Scientist: What surface does this minibinder cover? The target is a helix-turn-helix type 11 domain-containing protein from a Candidatus Pacearchaeota archaeon.

Target: MIGIRNESDFRNWFIENYKDLGFSKIVASSTLSFPDFVMIESEKESRVELETKSSNFILHKHPADGVDKVVCIVEDVELGVPTIIVEGLHLISFEEESTYSNLNRVYNLFKSNKILTTSEVASLLGISKGAAERNLMELTLDKKIERIKKEGINLWLRELL

Starting binder: SEEDLDEEFDEEFKYLLDSKSYEELQVLLDEIERRGEESPYPDEYQVIIDYVKEVLREKKRRNQ

This is the structural model for those sequences.
Amino acid sequence: MIGIRNESDFRNWFIENYKDLGFSKIVASSTLSFPDFVMIESEKESRVELETKSSNFILHKHPADGVDKVVCIVEDVELGVPTIIVEGLHLISFEEESTYSNLNRVYNLFKSNKILTTSEVASLLGISKGAAERNLMELTLDKKIERIKKEGINLWLRELL
Amino acid sequence: SEEDLDEEFDEEFKYLLDSKSYEELQVLLDEIERRGEESPYPDEYQVIIDYVKEVLREKKRRNQ
Repeated sequence: MIGIRNESDFRNWFIENYKDLGFSKIVASSTLSFPDFVMIESEKESRVELETKSSNFILHKHPADGVDKVVCIVEDVELGVPTIIVEGLHLISFEEESTYSNLNRVYNLFKSNKILTTSEVASLLGISKGAAERNLMELTLDKKIERIKKEGINLWLRELL
Repeated sequence: SEEDLDEEFDEEFKYLLDSKSYEELQVLLDEIERRGEESPYPDEYQVIIDYVKEVLREKKRRNQ
């Protein structure tokens, strides 16, 4: 299992491994423009975007008709564009490398935010929702923040009142 | 397990909301609504808003 920290690592992996995914050649590539690559797939050009998580495609506001394929490590949303999920990779986040650091980062969000959802914490810190929730639960168990839960939605509060 | 812990936590939190006054919960609801108006995830806020409104309605009914 190869660990990927970010899109730059994923890009470097892709450049070395794209043939395993059914692409035969890189026609063009760019770190500054959309799409990331123009590839040859089945003797035709294919516009390819790399995302570590499929949801990043939406967050970057990429037009779905601007690519022929998305290649990702984690499919956390369905894009409606043909998507390859790369096997044998896992996304390493900073919270996996420094649990204590993530706990402090999450707690510090509440210095300026009275109320956050798990999705907002994950977005603000650039971590998975699972990692965000694990740290939020630890803070709640330590009585440092409060939790309201309903129908699978968590709202986290600096103080209940 | 996570499921067991989550269930214990849910029961404790439910008790905590029931222990708060109508006025305290109304202040909380106002803050949640204000935050939801600023959030990119308004549907998540709406789930919680509806829940707190239900708790408030139950408290009002018991006081009559």

Colleague: It covers strands bearing Ile115, Ile148, Ile153 and Leu155, along with basic Arg147, Lys149 and Lys150, a helix carrying Ser119 and Glu120, and the tail at Leu160 and Leu161. The binder has three helices and 64 residues, so higher numbers always mean the target, and lower ones mean the binder unless I say otherwise. All structures and effects on binding are computed, not measured, and reflect how a structure prediction model rates the interface.

Scientist: What does Tyr41Asn do, in the loop before helix 3?

Colleague: It ranks far worse than the starting design. Tyr41 lies against Ser119 and Glu120, whereas asparagine makes no lasting contact, probably being too short to cover that patch. Asp6 also loses its salt bridges to Arg147 and Lys149, and new contacts from Leu17, Val27 and Leu28 do not compensate.

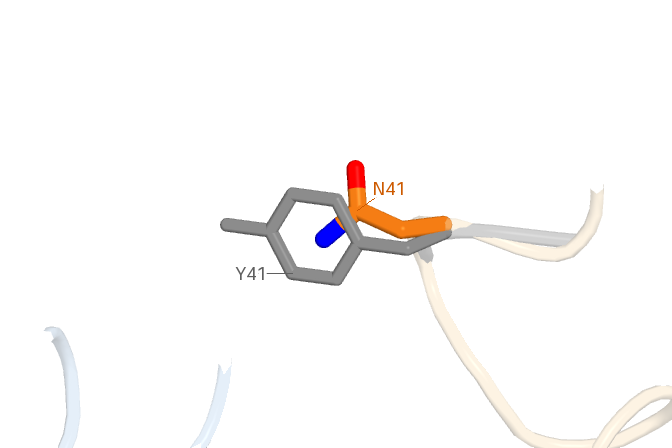
Tyr41Asn, with the old side chain gray and the new one orange; target residues, blue in the close-ups, are too distant to appear here. Each close-up shows one of several predicted models, with close polar atoms joined by dashes; only those that persist from model to model count as bonds in the text.

Scientist: And Tyr51Arg, in helix 3?

Colleague: Computed binding goes down. Tyrosine rests on Ile148 and Lys150. Arginine keeps Lys150 and hydrogen-bonds to the Lys149 backbone, but leaves Ile148. A positive charge is plausibly a poor substitute for a ring among these lysines.

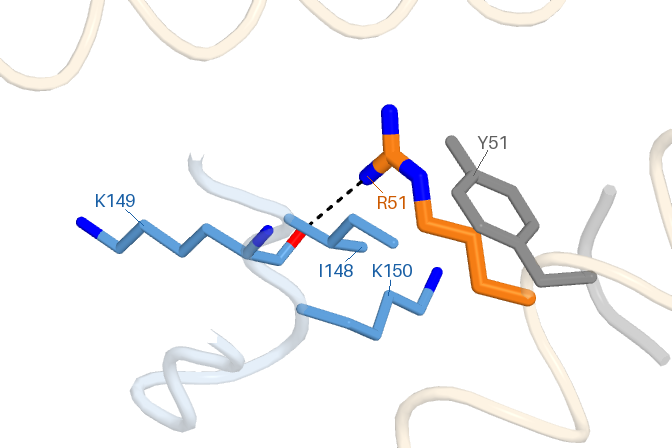
Tyr51Arg beside the target's Ile148, Lys149 and Lys150.

Scientist: What about Glu11Asp, in helix 1?

Colleague: It is superior by the score and becomes the current lead. Neither acid has a persistent contact with the target, so the contacts do not explain the gain.

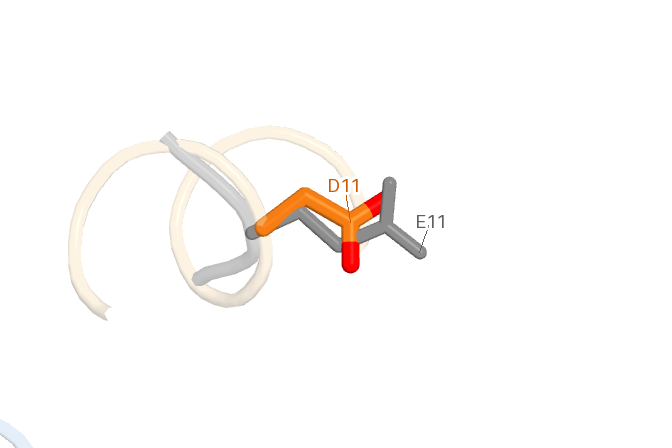
Glu11Asp, with no target residue near enough to draw.

Scientist: With Asp11 carried forward, how does Glu38Gln in helix 2 fare?

Colleague: It is predicted to be neutral and is not kept. Glutamate has no regular partner, and glutamine only grazes the target's Ile58, so the charge here seems to matter little.

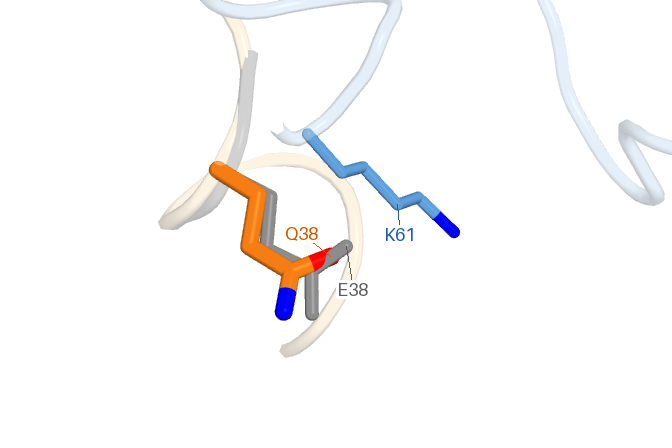
Glu38Gln with the target's Lys61.

Scientist: What happens with Glu2Gln + Val47Leu?

Colleague: Predicted affinity decreases. Position 2, in helix 1, stays off the target. In helix 3, Val47 fits against Lys150, Glu151 and Ile153, but leucine retains only Lys150. Ile48 also loses Ile153, and Tyr51 loses Ile148. The longer side chain may disturb the helix's seating, though neither mutation is tested alone.

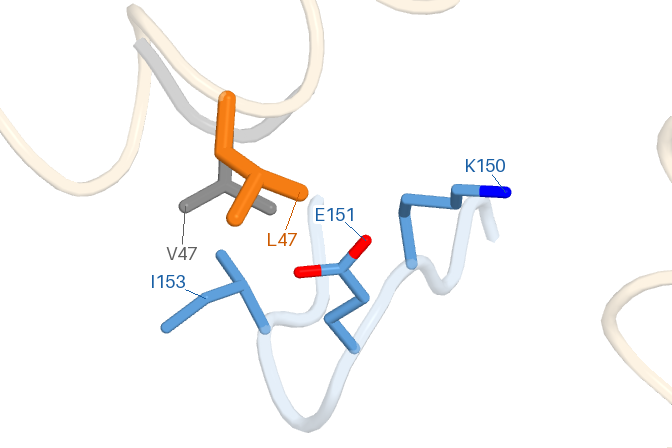
Val47Leu beside the target's Lys150, Glu151 and Ile153.

Scientist: And Glu44Leu, also in helix 3?

Colleague: That mutant is inferior by the score. Glutamate hydrogen-bonds to Thr117 and Ser119 while touching Ile153. Leucine sits against Thr117 and Ile153 but cannot bond to hydroxyls, which probably accounts for the drop. Tyr51 slips off Ile148 as well.

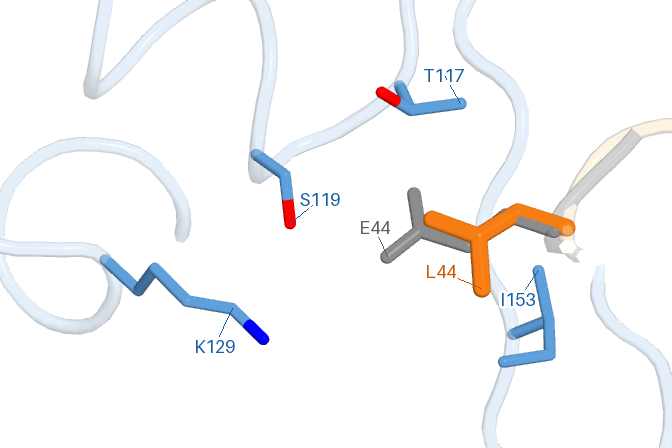
Glu44Leu with the target's Thr117, Ser119, Lys129 and Ile153.

Scientist: How about Phe9Glu, in helix 1?

Colleague: Predicted affinity increases, making this the current lead. Phenylalanine nestles against Met137, Thr140, Leu141 and Arg147. Glutamate gives up that cluster to form salt bridges with Arg147 and Lys149. Pairing with the basic strand appears to be worth more than covering the nonpolar patch.

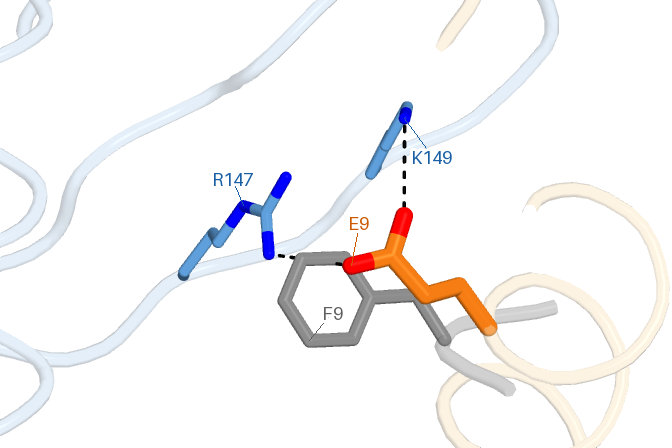
Phe9Glu with the target's Arg147 and Lys149.

Scientist: Now that the lead has Glu9 and Asp11, what does Tyr41Phe do?

Colleague: Computed binding is essentially unchanged, so tyrosine stays. Phenylalanine covers Ser119 and Glu120 just as tyrosine does, and Glu44 adds contact with Thr117. Taken with the asparagine result, this suggests the ring matters and its hydroxyl is dispensable.

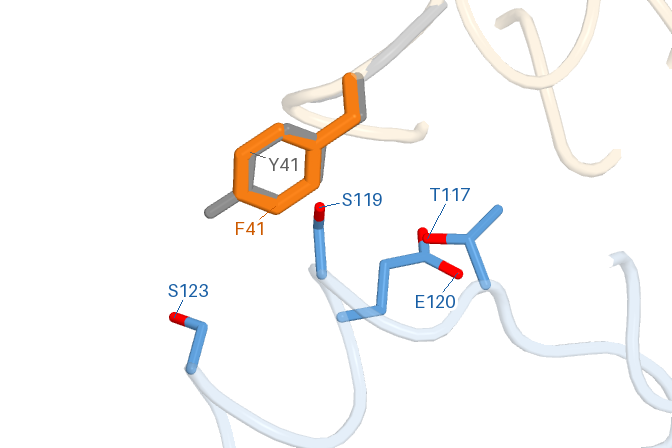
Tyr41Phe beside the target's Thr117, Ser119, Glu120 and Ser123.

Scientist: And Glu9Met?

Colleague: It ranks worse than the current lead. Methionine returns to Met137, Thr140, Leu141 and Arg147, giving up Glu9's salt bridges, and Phe13 loses Lys149. Asp6 and Asp10 now pair with Arg147, but that apparently cannot replace an acid at position 9.

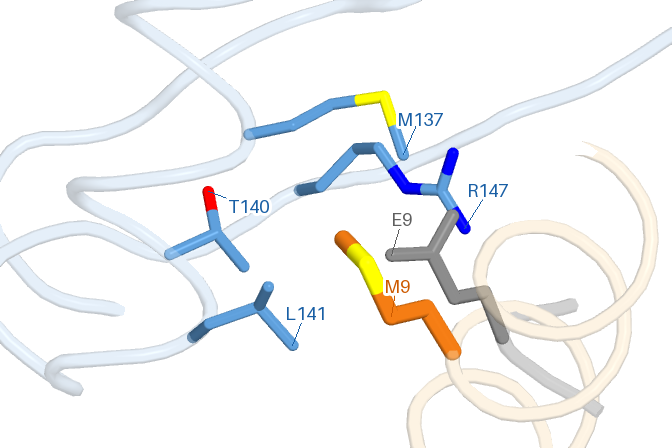
Glu9Met with the target's Met137, Thr140, Leu141 and Arg147.

Scientist: What comes of Glu9Val + Val47Leu?

Colleague: Computed binding goes down sharply. Val9 touches Arg147 but cannot form salt bridges, while Leu47 keeps Lys150 and Glu151 and loses Ile153. Either could contribute, and their shares cannot be separated.

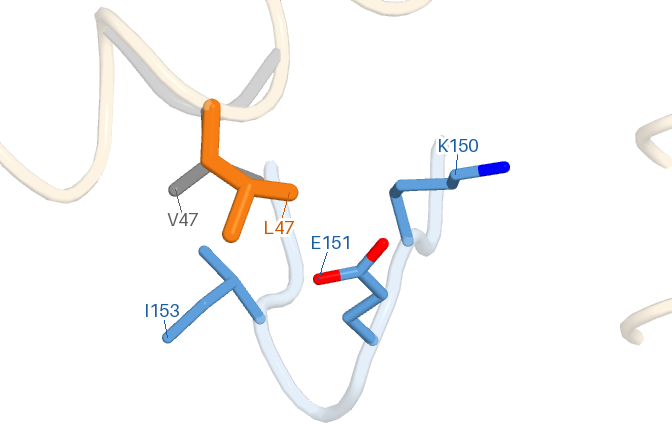
Val47Leu with the target's Lys150, Glu151 and Ile153.

Scientist: And Leu16Tyr + Tyr41Asn?

Colleague: The pair is predicted to be strongly deleterious. In helix 1, position 16 trades Leu160 for Glu146, and Asn41 again abandons Ser119 and Glu120. Lys20 also loses Leu160, and Tyr45 loses Ile115. Asn41 alone is very costly in the starting design, so it may explain this result, leaving the effect of Tyr16 unclear.

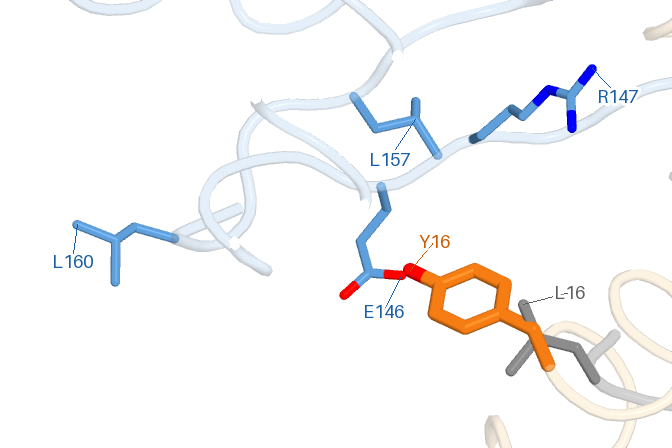
Leu16Tyr with the target's Glu146, Arg147, Leu157 and Leu160.

Scientist: What about Glu3Asp + Glu31Ala?

Colleague: Together they are predicted to be beneficial, and both enter the current lead. Position 3, in helix 1, is clear of the target either way. In helix 2, Glu31 leans on Ile115, whereas alanine only brushes Ile115 and Leu160. Glu44 gains Thr117, while Leu16 and Lys20 lose Leu160. Removing a charge beside nonpolar residues might help, but neither mutation can be credited separately.

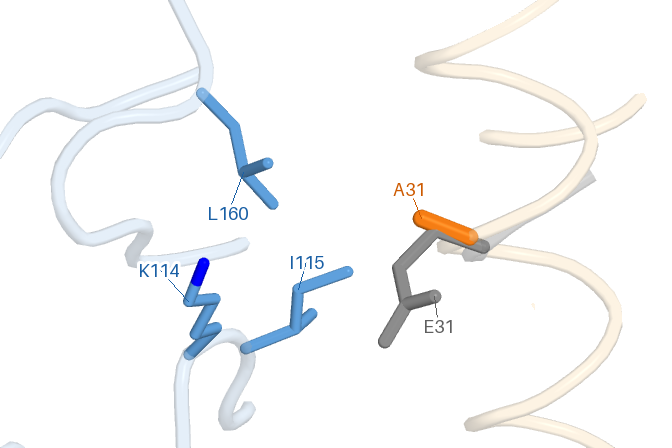
Glu31Ala beside the target's Lys114, Ile115 and Leu160.

Scientist: On that background, how does Leu28Glu in helix 2 do?

Colleague: It is far inferior by the score. Leu28 meets Leu161, while glutamate lies against Leu160, and Lys20 loses its hydrogen bond to the Leu161 backbone. Glu24 and Lys20 find other contacts with the tail, but placing a charge among leucines is probably expensive.

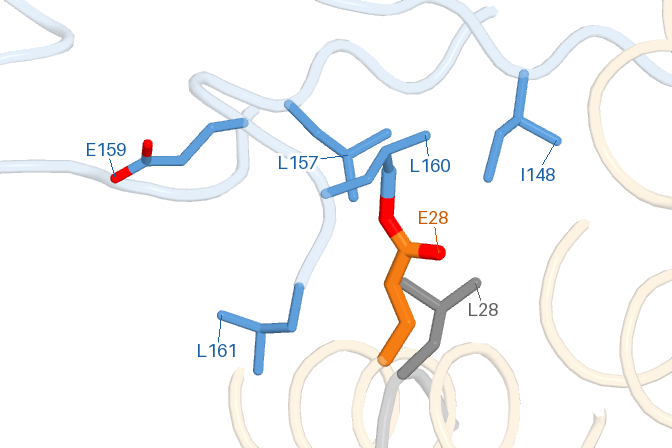
Leu28Glu with the target's Ile148, Leu157, Glu159, Leu160 and Leu161.

Scientist: And Ile32Tyr + Tyr41Phe?

Colleague: Predicted affinity decreases greatly. In helix 2, Ile32 sits against Leu155, but tyrosine shifts to Ile115. Phe41 keeps Ser119 and Glu120 and adds Ser123. Phe13 loses Arg147 and Lys149, and Ile48 loses Ile148. Since Phe41 alone is neutral in an earlier lead, the likelier cause is Tyr32, whose bulk may disrupt the fit along the strands.

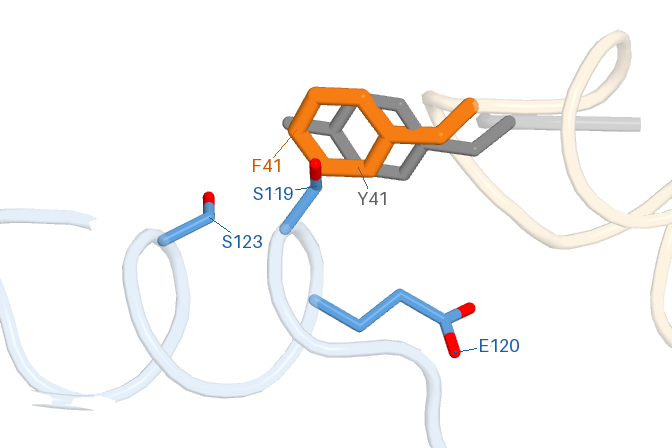
Tyr41Phe with the target's Ser119, Glu120 and Ser123.

Scientist: What does Lys20Arg do, in the loop after helix 1?

Colleague: It ranks about level, and lysine is retained. Arginine preserves the hydrogen bond to the Leu161 backbone, though it no longer nestles against that residue. Either basic side chain seems adequate as a donor.

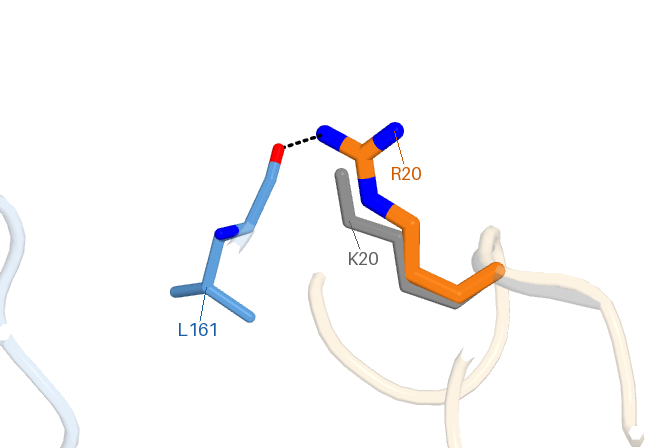
Lys20Arg with the target's Leu161.

Scientist: How about Glu9Phe + Asp30Glu?

Colleague: Computed binding goes down. Phe9 holds no consistent contact here, and the salt bridges to Arg147 and Lys149 disappear. Phe13 loses Ile148 and Lys149, and Lys20 loosens against Leu161. Position 30, in helix 2, stays off the target, so I suspect position 9, in line with the earlier comparison of phenylalanine and glutamate.

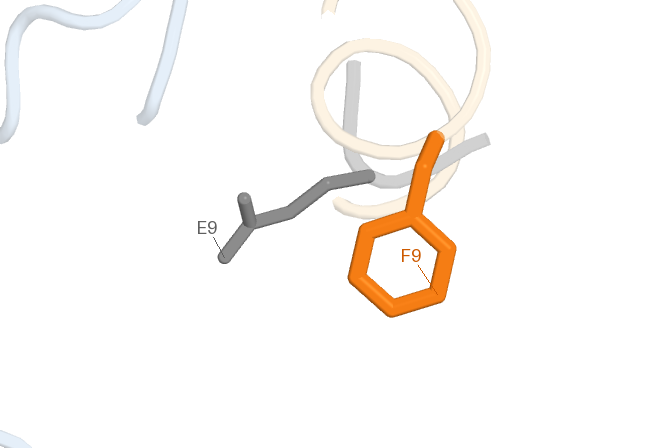
Glu9Phe, with no target residue within drawing distance.

Scientist: And Asp10Leu, in helix 1?

Colleague: It is predicted to be deleterious. Aspartate only skims Lys149 and Lys150, leucine engages nothing reliably, and Glu44 loses some contact with Thr117. A negative charge near those lysines may help even without close pairing.

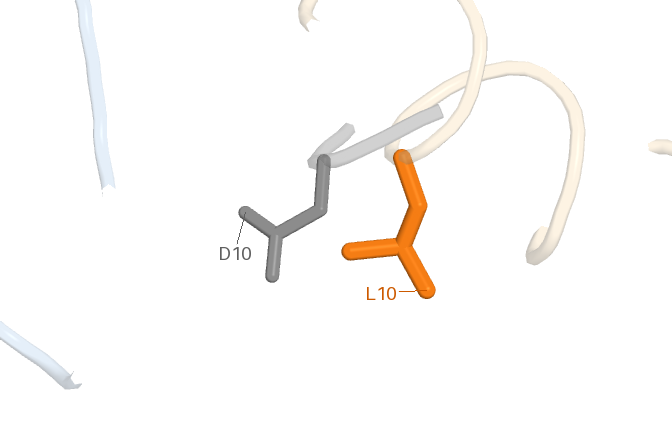
Asp10Leu, with no target residue close enough to show.

Scientist: What about Glu9Phe + Arg35Lys?

Colleague: This mutant ranks worse. Phe9 settles against Met137, Leu141 and Arg147 in place of the salt bridges. In helix 2, Lys35 reproduces arginine's contact with Ile115, its hydrogen bond to that backbone and its salt bridge to Glu120. Lys20 loses its bond to Leu161. Position 9 is again the likelier cause, though Lys35 is never tested alone.

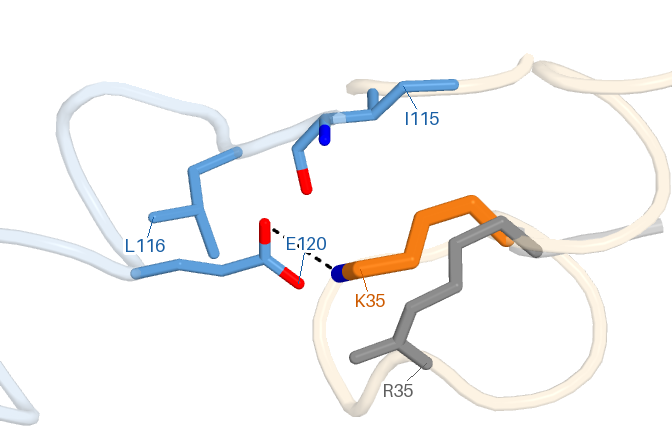
Arg35Lys with the target's Ile115, Leu116 and Glu120.

Scientist: Which design comes out on top overall?

Colleague: The one carrying Glu3Asp + Phe9Glu + Glu11Asp + Glu31Ala. It ranks far better than the start, and its interface is predicted with confidence.

Final binder: SEDDLDEEEDDEFKYLLDSKSYEELQVLLDAIERRGEESPYPDEYQVIIDYVKEVLREKKRRNQ

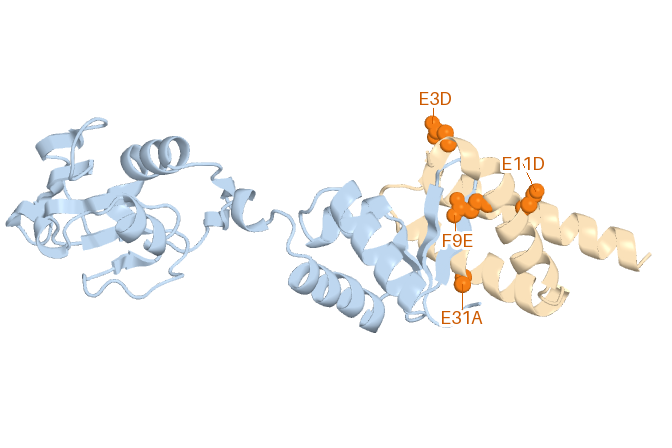
The final complex, with the target pale blue, the binder pale orange and side chains that differ from the start as orange spheres.

Scientist: So what does this target want from a binder?

Colleague: The predictions favor acidic side chains facing its basic strand, especially Glu9 against Arg147 and Lys149, with Asp10 nearby. They favor nonpolar side chains of suitable size along the strands and tail: Leu28, Ile32, Val47 and Tyr51, alongside Phe13, Tyr45 and Ile48, which contribute contacts but are never varied.

Around Thr117, Ser119 and Glu120, they favor an aromatic ring at 41 and a hydrogen-bond acceptor like Glu44. Arg35, Ser39 and Tyr45 supply polar partners for Glu120, and either lysine or arginine at 20 can hold the Leu161 backbone.

The changes to avoid, by these predictions, are nonpolar replacements at 9, 10 or 44, asparagine at 41, glutamate at 28 and arginine at 51. Extra bulk at 32 or 47 also looks unfavorable, though that evidence comes only from paired mutations.